# Side-chain swaps in an antibody against coenzyme PQQ synthesis D

A protein surface rich in lysine and arginine poses a mixed chemical problem. These side chains end in positive charges that need water or a polar partner, yet they also have long carbon stems, and here they lie among nonpolar residues and exposed backbone. The target is coenzyme PQQ synthesis D from Thermoanaerobacteraceae, and the binder is an antibody Fv.

Target sequence: MAKKNNNFMLYVPIHSKKLMWEENDNIVKLLFRHDKIVERLVRLFIKRPKITTIELDEIGSTVWKLIDGKRTVYDIGIKLKEVYGDKAEPTYDRLNKYLRYLHQNGWIRWRIQ

Starting design: VH: QVQLVQSGAEVKKPGASVKVSCKGSGYTFTSYYMHWVRQAPGQRLEWIGEIQPITGKTKYNQKFKGRVTLTVDISASTAYMELSSLRSEDTAVYYCAREIPKGDFVALDIWGQGTLVTVSS VL: DVVMTQSPLSLPVTPGEPASISCRSSQSLQDLDGDNYLNWYLQKPGQSPQLLIYGASNRFSGVPDRFSGSGSGTDFTLKISRVEAEDVGVYYCMQSDFEPDTFGQGTKVEIK

Predicted complex (target, then binder):
């Protein structure tokens, strides 16, 4: 029964709790485990599960770090403009596409305001 | 049979440290996050933190940051919680609990038997 | 921190009767996908907690079907359709949407 907001700019992203990630030199790496599909008996001979990594680019890493479950999409865009200026343009078109991609992959969810 | 077996009860003086162990068996230790939760006498359960065994990464309740350290020994399938600068209000039963890997629903399916830590002068 | 408030705190029951426990959170635990980040645990006398319900309404494997969870947002309910003697203990709700994870005060269910 949550009220659906037609303005995506007011959405509040939050990281998935299960998603592991690390930061090195302001670059974020997402860490994924493969052992879930193969947790059955087939794993008897595997000593350690493999971790697959995805490295976000510089601007993507900045966005990731700004996702705190409190900032709206609008707030994140303001910070991107502050940090990158014209390099971030068109800021919200790029930001919205990126955040929807993260959500489609299950890496973030949307908190209700 | 999946189980978590914790170390025995401890009696400590204020200012000391305690290290509680939690040995997992019957499952792949590195596939599950480990949480620590405590329960002081007559009080509600209180989340202390979590550790990801494969990476060693931790998250702590800010109430305990600076005093608590979570670690693992993967080869022994054992998690540890160390709490320093103990106070009388740290008297509680301390639990380890395993989180199942089901989406963002943090579900603690298996709990250790609990370890009573008593802090008294 | 998100405050979880249970009621009642004490619930004497007769075996075979239903029981209902309320849990209210100080903030909504529902996301825009409709998932609710609320779990229920039972701590039987002298035992550690055991998981009953996750995600507000999903019964954990091996939990009897007399246990059911419902609710959304800030208001959640655990129901036991027919209380059995083995159901005595303290029931806790737990939210896992906001860090730190927080628990309710507990509801002591006992046979009268």
């Amino acid at each position: 029964m949550a009220k659906k907001n037609n303005n995506f700019m007011l959405y509040v992203p939050i990281h998935s709790k299960k998603l592991m990630w690390e930061e090195n030199d302001n670059i974020v790496k997402l860490l994924f485990r493969h052992d879930k599909i193969v947790e059955r008996l087939v794993r008897l001979f595997i000593k350690r599960p493999k971790i697959t990594t995805i490295e976000l680019d510089e601007i993507g890493s900045t966005v990731w770090k700004l996702i705190d479950g409190k900032r709206t999409v609008y707030d994140i865009g303001i910070k991107l403009k502050e940090v990158y200026g014209d390099k971030a343009e068109p800021t919200y078109d790029r930001l919205n596409k990126y955040l929807r991609y993260l959500h489609q992959n299950g890496w973030i969810r949307w908190r209700i305001q | 049979q999946v189980q978590l077996v914790q170390s025995g009860a401890e009696v400590k003086k204020p200012g000391a440290s305690v290290k509680v162990s939690c040995k997992g068996s019957g499952y792949t230790f590195t596939s599950y996050y480990m949480h620590w939760v405590r329960q002081a006498p007559g009080q509600r359960l209180e989340w202390i933190g979590e550790i990801q065994p494969i990476t060693g990464k931790t998250k702590y309740n800010q109430k305990f940051k600076g005093r608590v350290t979570l670690t693992v020994d993967i080869s022994a399938s054992t998690a540890y919680m160390e709490l320093s600068s103990l106070r009388s209000e740290d008297t509680a039963v301390y639990y380890c609990a395993r989180e199942i890997p089901k989406g963002d629903f943090v579900a603690l399916d298996i709990w250790g038997q609990g370890t009573l830590v008593t802090v008294s002068s | 921190d998100v405050v979880m408030t249970q009621s009642p705190l004490s619930l004497p029951v007769t075996p075979g009767e239903p029981a209902s426990i309320s849990c209210r959170s100080s903030q909504s635990l529902q996301d825009l996908d409709g998932d609710n980040y609320l779990n229920w645990y039972l701590q039987k006398p002298g035992q550690s907690p055991q998981l009953l319900i996750y995600g507000a309404s999903n019964r954990f494997s091996g939990v009897p079907d007399r246990f059911s969870g419902s609710g959304s947002g800030t208001d959640f309910t655990l129901k036991i359709s027919r209380v059995e003697a083995e159901d005595v203990g303290v029931y806790y709700c737990m939210q896992s949407d906001f860090e730190p994870d927080t628990f309710g005060q507990g509801t002591k269910v006992e046979i009268k």

Nothing here is measured: the structures and the effects on binding are all computed predictions. Antibody residues are marked heavy or light and numbered sequentially along each chain. Each trial alters the working design, the best so far, which at first is the starting design.

## Trial 1: Heavy aspartate 104 to glycine, light glutamine 30 to methionine

How does this pair of swaps compare with the working design?

Result: It probably underperforms and is dropped. Heavy Asp104, in CDR-H3, hydrogen-bonds to target Ser16 and the Lys17 backbone and forms a salt bridge with target Arg109. Light Gln30, in CDR-L1, rests against target Ile112. The variant has no reliable pose. Glycine cannot replace the aspartate's side-chain contacts, but this trial does not separate the swaps.

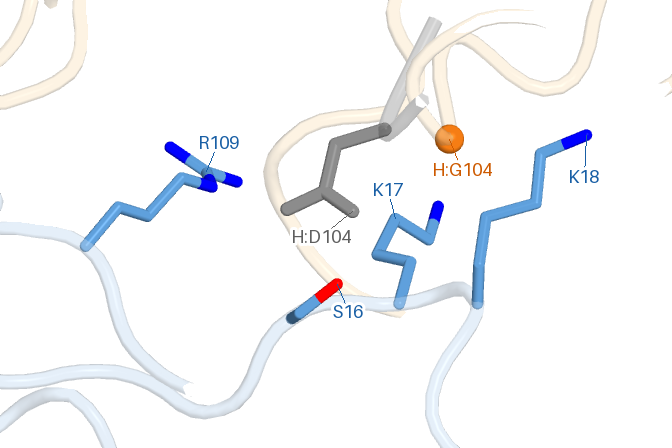
Heavy aspartate 104 to glycine, overlaid on the earlier pose, with the old side chain gray, the new residue orange, and target Ser16, Lys17, Lys18 and Arg109 blue. Dashes in these pictures mark polar contacts in a single prediction; the text follows the consensus of the predictions, so the two can differ.

## Trial 2: Heavy threonine 55 to valine, light tyrosine 37 to aspartate

Is predicted binding stronger or weaker with these swaps?

Result: Neither; it is about equal, and the working design stays. Heavy position 55, in CDR-H2, only grazes the target with either residue. Light position 37, in CDR-L1, trades packing against target Arg109 for a salt bridge with target Lys17. Light Asp97 also picks up that lysine while losing its bridge to target Arg111, and light Asp101 lets the lysine go. The gains and losses may simply cancel.

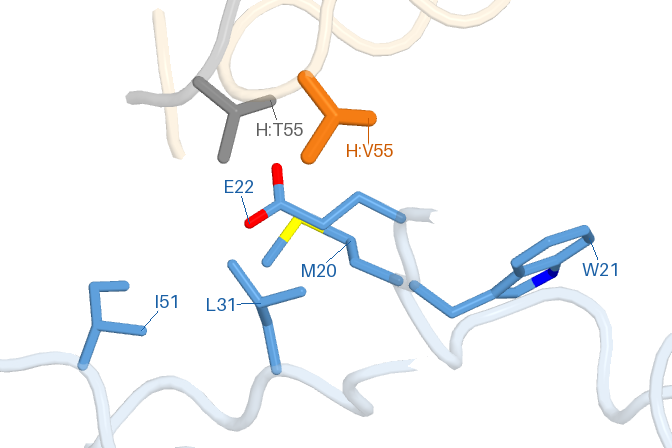
Heavy threonine 55 to valine, with target Trp21, Glu22, Leu31 and Ile51.

## Trial 3: Light tyrosine 37 to aspartate, light serine 96 to glutamate

Do these swaps enhance binding?

Result: No, they are predicted to reduce it, and neither is kept. Light Ser96, in CDR-L3, hydrogen-bonds through its backbone to target Lys17. The variant cannot be placed with confidence. Since light Asp37 appears tolerated in trial 2, suspicion falls on the glutamate, which may be too long here or sit badly with a second new acid.

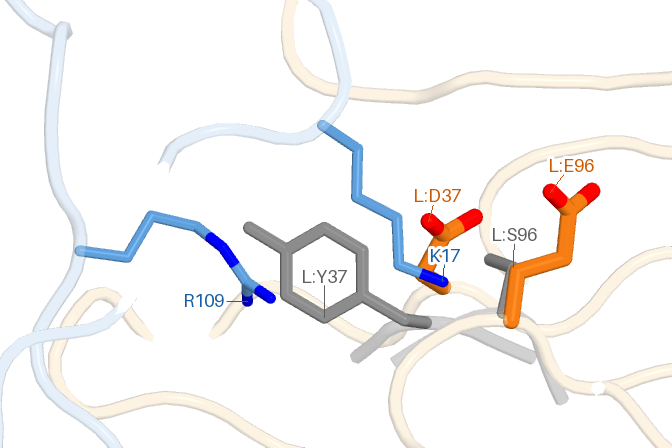
Light serine 96 to glutamate and tyrosine 37 to aspartate, with target Lys17 and Arg109.

## Trial 4: Light leucine 32 to proline

Does proline here make the antibody stickier?

Result: No, it is modelled as less sticky, so leucine stays. Light Leu32, in CDR-L1, nestles against target Tyr11, Trp110 and Ile112 and shares a backbone-to-backbone hydrogen bond with that tryptophan. The new contacts are uncertain, but proline restricts the backbone and lacks an amide hydrogen, so it could disturb both the packing and the bond.

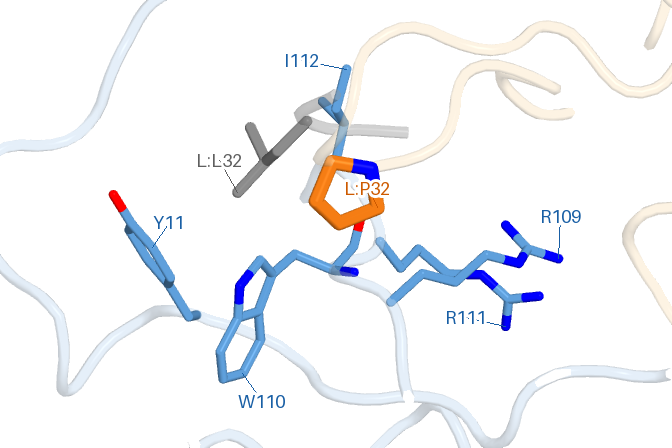
Light leucine 32 to proline, overlaid on the earlier pose, with target Tyr11, Trp110 and Ile112.

## Trial 5: Heavy serine 31 to glycine, light aspartate 97 to tyrosine

How does this variant fare against the working design?

Result: It probably does worse and is set aside. Heavy Ser31, in CDR-H1, only brushes target Arg33 and Asp35. Light Asp97, in CDR-L3, forms salt bridges with target Arg109 and Arg111. Tyrosine may give up those bridges without enough packing in return, or glycine may loosen its loop. With no dependable pose, the cause stays open.

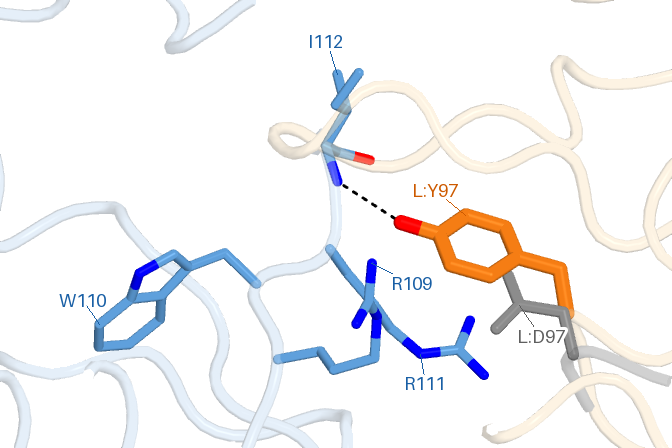
Light aspartate 97 to tyrosine, with target Arg109, Trp110, Arg111 and Ile112.

## Trial 6: Heavy aspartate 104 to glycine

With this swap alone, is binding stronger or weaker?

Result: Weaker, by prediction, so aspartate remains. This isolates one swap from trial 1 and shows that it is unfavorable by itself. The pose is again unresolved. Likely costs are the lost side-chain contacts with target Ser16, Lys17 and Arg109, and a floppier CDR-H3.

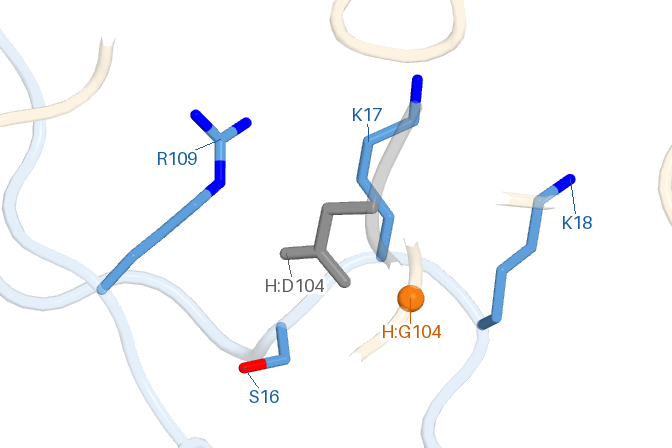
Heavy aspartate 104 to glycine, with target Ser16, Lys17, Lys18 and Arg109.

## Trial 7: Light leucine 32 to phenylalanine

Does phenylalanine at this position enhance binding?

Result: No, computed binding falls, and the swap is discarded. No trustworthy arrangement emerges for the ring. Phenylalanine and proline are both nonpolar, which suggests that the patch of target Tyr11, Trp110 and Ile112 selects for leucine's size and shape as well as its greasiness.

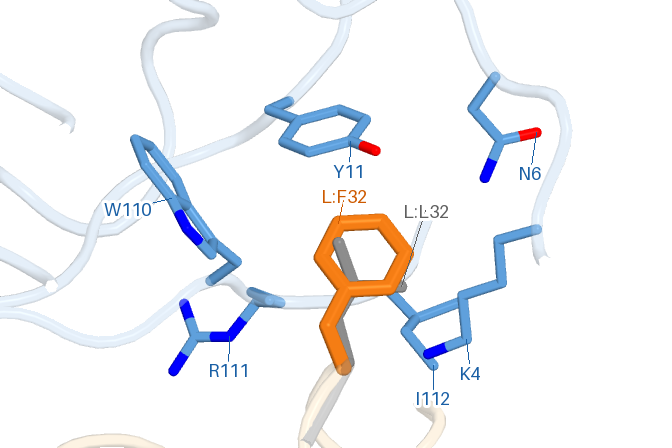
Light leucine 32 to phenylalanine, with target Tyr11, Trp110 and Ile112.

## Trial 8: Heavy tyrosine 33 to phenylalanine

Does removing this hydroxyl make the antibody stickier?

Result: Yes, it is predicted to be stickier, and the variant becomes the working design. Heavy Tyr33, in CDR-H1, lies against target Met20 and hydrogen-bonds to the backbone of target Lys18. Phenylalanine keeps the packing and loses the bond. The contacts alone do not explain the gain; perhaps that bond does not repay the cost of stripping water from the hydroxyl.

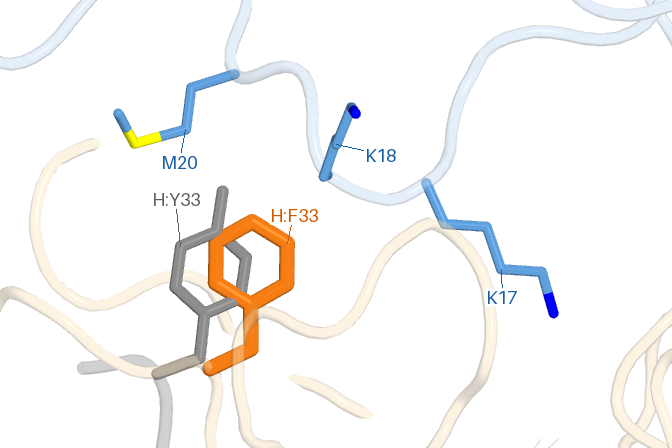
Heavy tyrosine 33 to phenylalanine, with target Lys17, Lys18 and Met20.

## Trial 9: Light phenylalanine 98 to tyrosine

How does a variant with this added hydroxyl compare with the working design?

Result: It probably falls short, so phenylalanine stays. Light Phe98, in CDR-L3, leans on target Arg111. Tyrosine could in principle do the same, but its placement is uncertain. The hydroxyl may lack room or a partner.

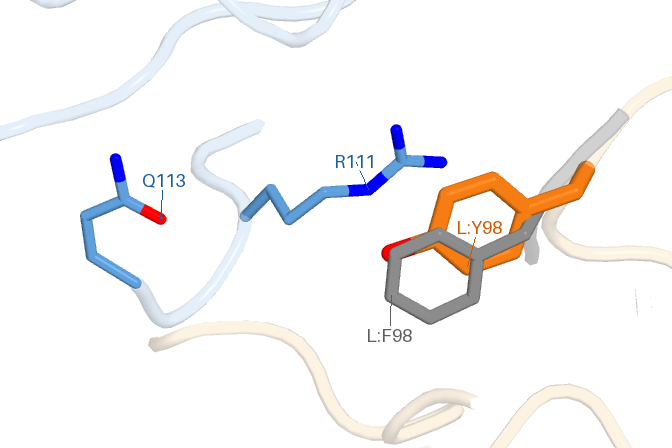
Light phenylalanine 98 to tyrosine, with target Arg111 and Gln113.

## Trial 10: Heavy isoleucine 54 to threonine, heavy lysine 57 to valine

Which word fits binding after these CDR-H2 swaps: stronger or weaker?

Result: Weaker, as modelled, and neither is carried forward. Heavy Ile54 touches target Met20, and heavy Lys57 touches target Trp21. Afterward, the threonine meets target Ile51 and the valine takes over the methionine. Heavy Glu99 and Ile100 gain polar contacts with target Lys18, but these apparently do not offset the rearranged packing.

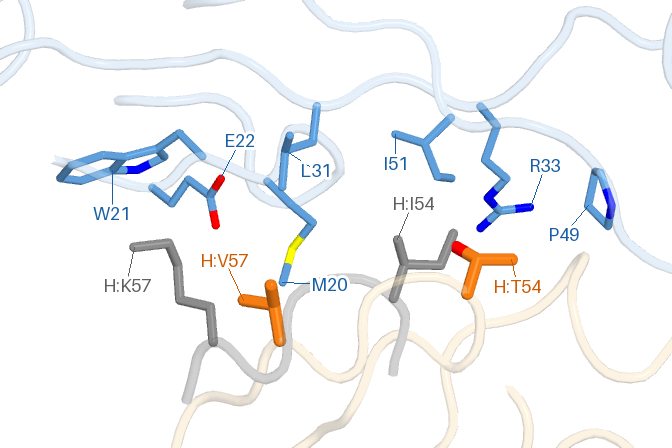
Heavy isoleucine 54 to threonine and lysine 57 to valine, with target Met20, Trp21 and Ile51.

## Trial 11: Heavy isoleucine 54 to serine, light glutamine 30 to methionine

Does this combination enhance binding?

Result: No, it is expected to reduce binding, and the working design stands. Heavy Ile54 covers target Met20, while light Gln30 now hardly reaches target Ile112. The variant yields no clear pose. Small, polar serine is plausibly a poor partner for Met20, though light Met30, never tried alone, may contribute.

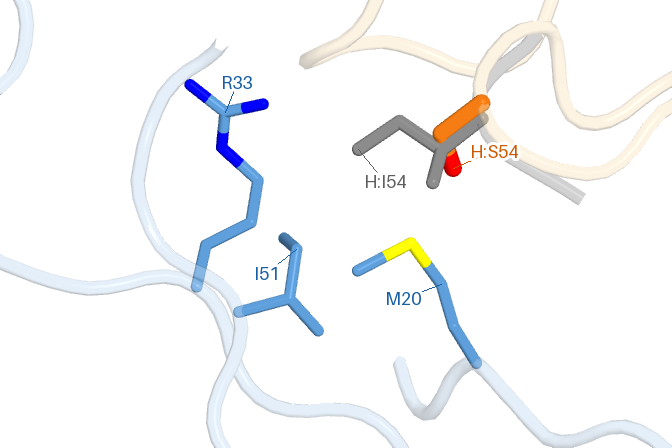
Heavy isoleucine 54 to serine, overlaid on the earlier pose, with target Met20, Arg33 and Ile51.

## Trial 12: Heavy serine 31 to aspartate, light aspartate 97 to tryptophan

Do these swaps make the antibody stickier?

Result: Yes, far stickier by prediction, and both join the working design. Heavy Ser31 hydrogen-bonds to target Arg33 at this stage; aspartate instead rests against that arginine and forms a salt bridge with target Lys36. Light Trp97 gives up the bridges to target Arg109 and Arg111 but packs against both and against target Ile14, keeping the backbone bond to Arg111.

Target Arg109 also gains a salt bridge from light Asp35 and a hydrogen bond from light Tyr37, although heavy Lys59 comes near the like charge of target Lys17. The broad indole may supply packing that tyrosine in trial 5 cannot, but the heavy swap differs too, so neither swap earns sole credit.

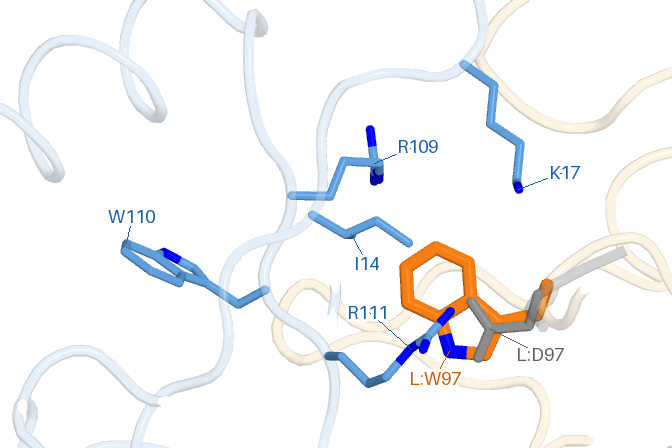
Light aspartate 97 to tryptophan, with target Ile14, Arg109 and Arg111.

## Trial 13: Heavy glutamate 99 to aspartate, light serine 96 to aspartate

How does this pair measure up to the working design?

Result: It probably outperforms it, and both swaps are kept. Heavy Glu99, in CDR-H3, has no stable target contact at this point, whereas the shorter aspartate packs against target Lys18 and pairs with its charge. Light Asp96 keeps the backbone bond to target Lys17 and adds packing and a salt bridge.

The CDR-H3 backbone gains bonds to both lysines, and heavy Lys59 no longer crowds target Lys17, though heavy Asp104 loses its bond to target Ser16. Together with trial 3, this suggests that an acid's length matters as well as its charge.

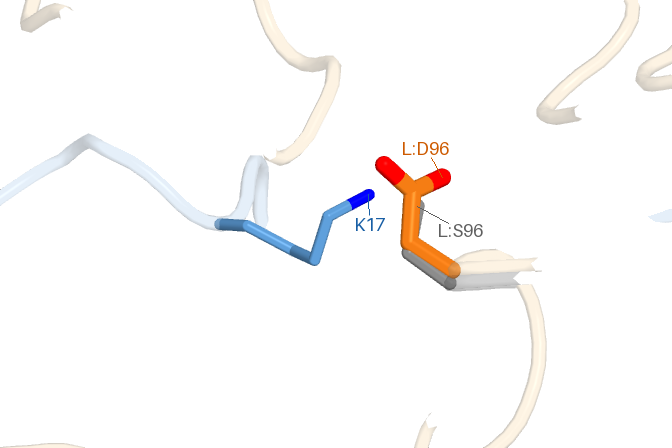
Light serine 96 to aspartate, with target Lys17.

## Trial 14: Heavy isoleucine 54 to leucine, light aspartate 31 to tyrosine

Is binding stronger or weaker with this pair?

Result: Predicted binding is weaker, and both swaps are dropped. Heavy Leu54 keeps contact with target Met20 and adds Ile51. Light position 31, in CDR-L1, exchanges a salt bridge with target Arg109 for packing against target Arg109 and Trp110, plus hydrogen bonds to target His103 and the Trp110 backbone. Elsewhere, heavy Lys57, heavy Asp104 and light Leu32 lose contacts with target Trp21, Ser16 and Tyr11, respectively. The losses seem to outweigh the additions.

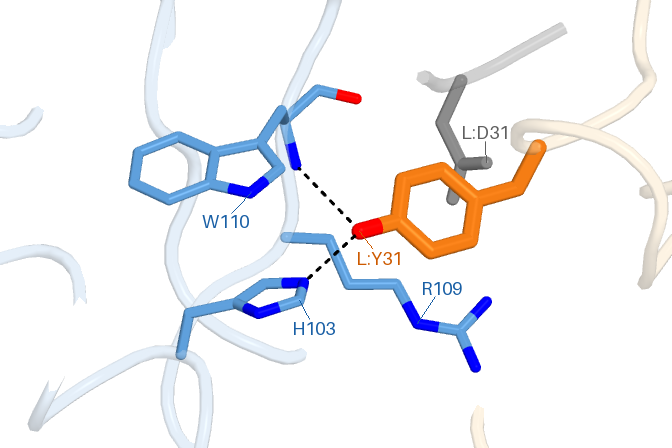
Light aspartate 31 to tyrosine, with target His103, Arg109 and Trp110.

## The resulting design and the target's preferences

The best design comes from trial 13 and is predicted to bind far better than the start. It carries heavy Asp31, Phe33 and Asp99 with light Asp96 and Trp97.

Final sequence: VH: QVQLVQSGAEVKKPGASVKVSCKGSGYTFTDYFMHWVRQAPGQRLEWIGEIQPITGKTKYNQKFKGRVTLTVDISASTAYMELSSLRSEDTAVYYCARDIPKGDFVALDIWGQGTLVTVSS VL: DVVMTQSPLSLPVTPGEPASISCRSSQSLQDLDGDNYLNWYLQKPGQSPQLLIYGASNRFSGVPDRFSGSGSGTDFTLKISRVEAEDVGVYYCMQDWFEPDTFGQGTKVEIK

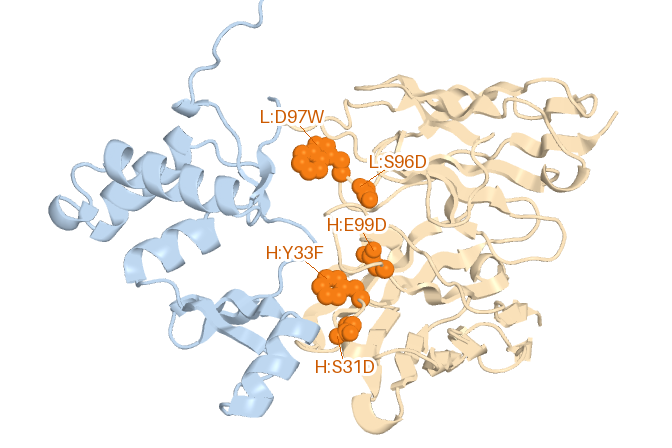
The whole final complex, with the target pale blue, the antibody pale orange and side chains that differ from the start as orange spheres.

The predictions favor short acids around the target's positive charges. In the final complex, light Asp96 pairs with target Lys17, heavy Asp99 with target Lys18, light Asp31 and Asp35 with target Arg109, and heavy Asp31 with target Arg33. Heavy Asp104 and the nearby backbone hold the target loop from Ser16 to Lys18.

They also favor well-fitted nonpolar groups: heavy Phe33 and Ile54 on target Met20, light Leu32 on target Tyr11, Trp110 and Ile112, and light Trp97 and Phe98 along target Arg111, with the tryptophan also reaching target Ile14 and Arg109.

Single swaps argue against glycine at heavy 104, proline or phenylalanine at light 32, and a ring hydroxyl at heavy 33 or light 98. Paired swaps warn, less firmly, against small polar residues at heavy 54, glutamate at light 96 and tyrosine at light 31 or 97.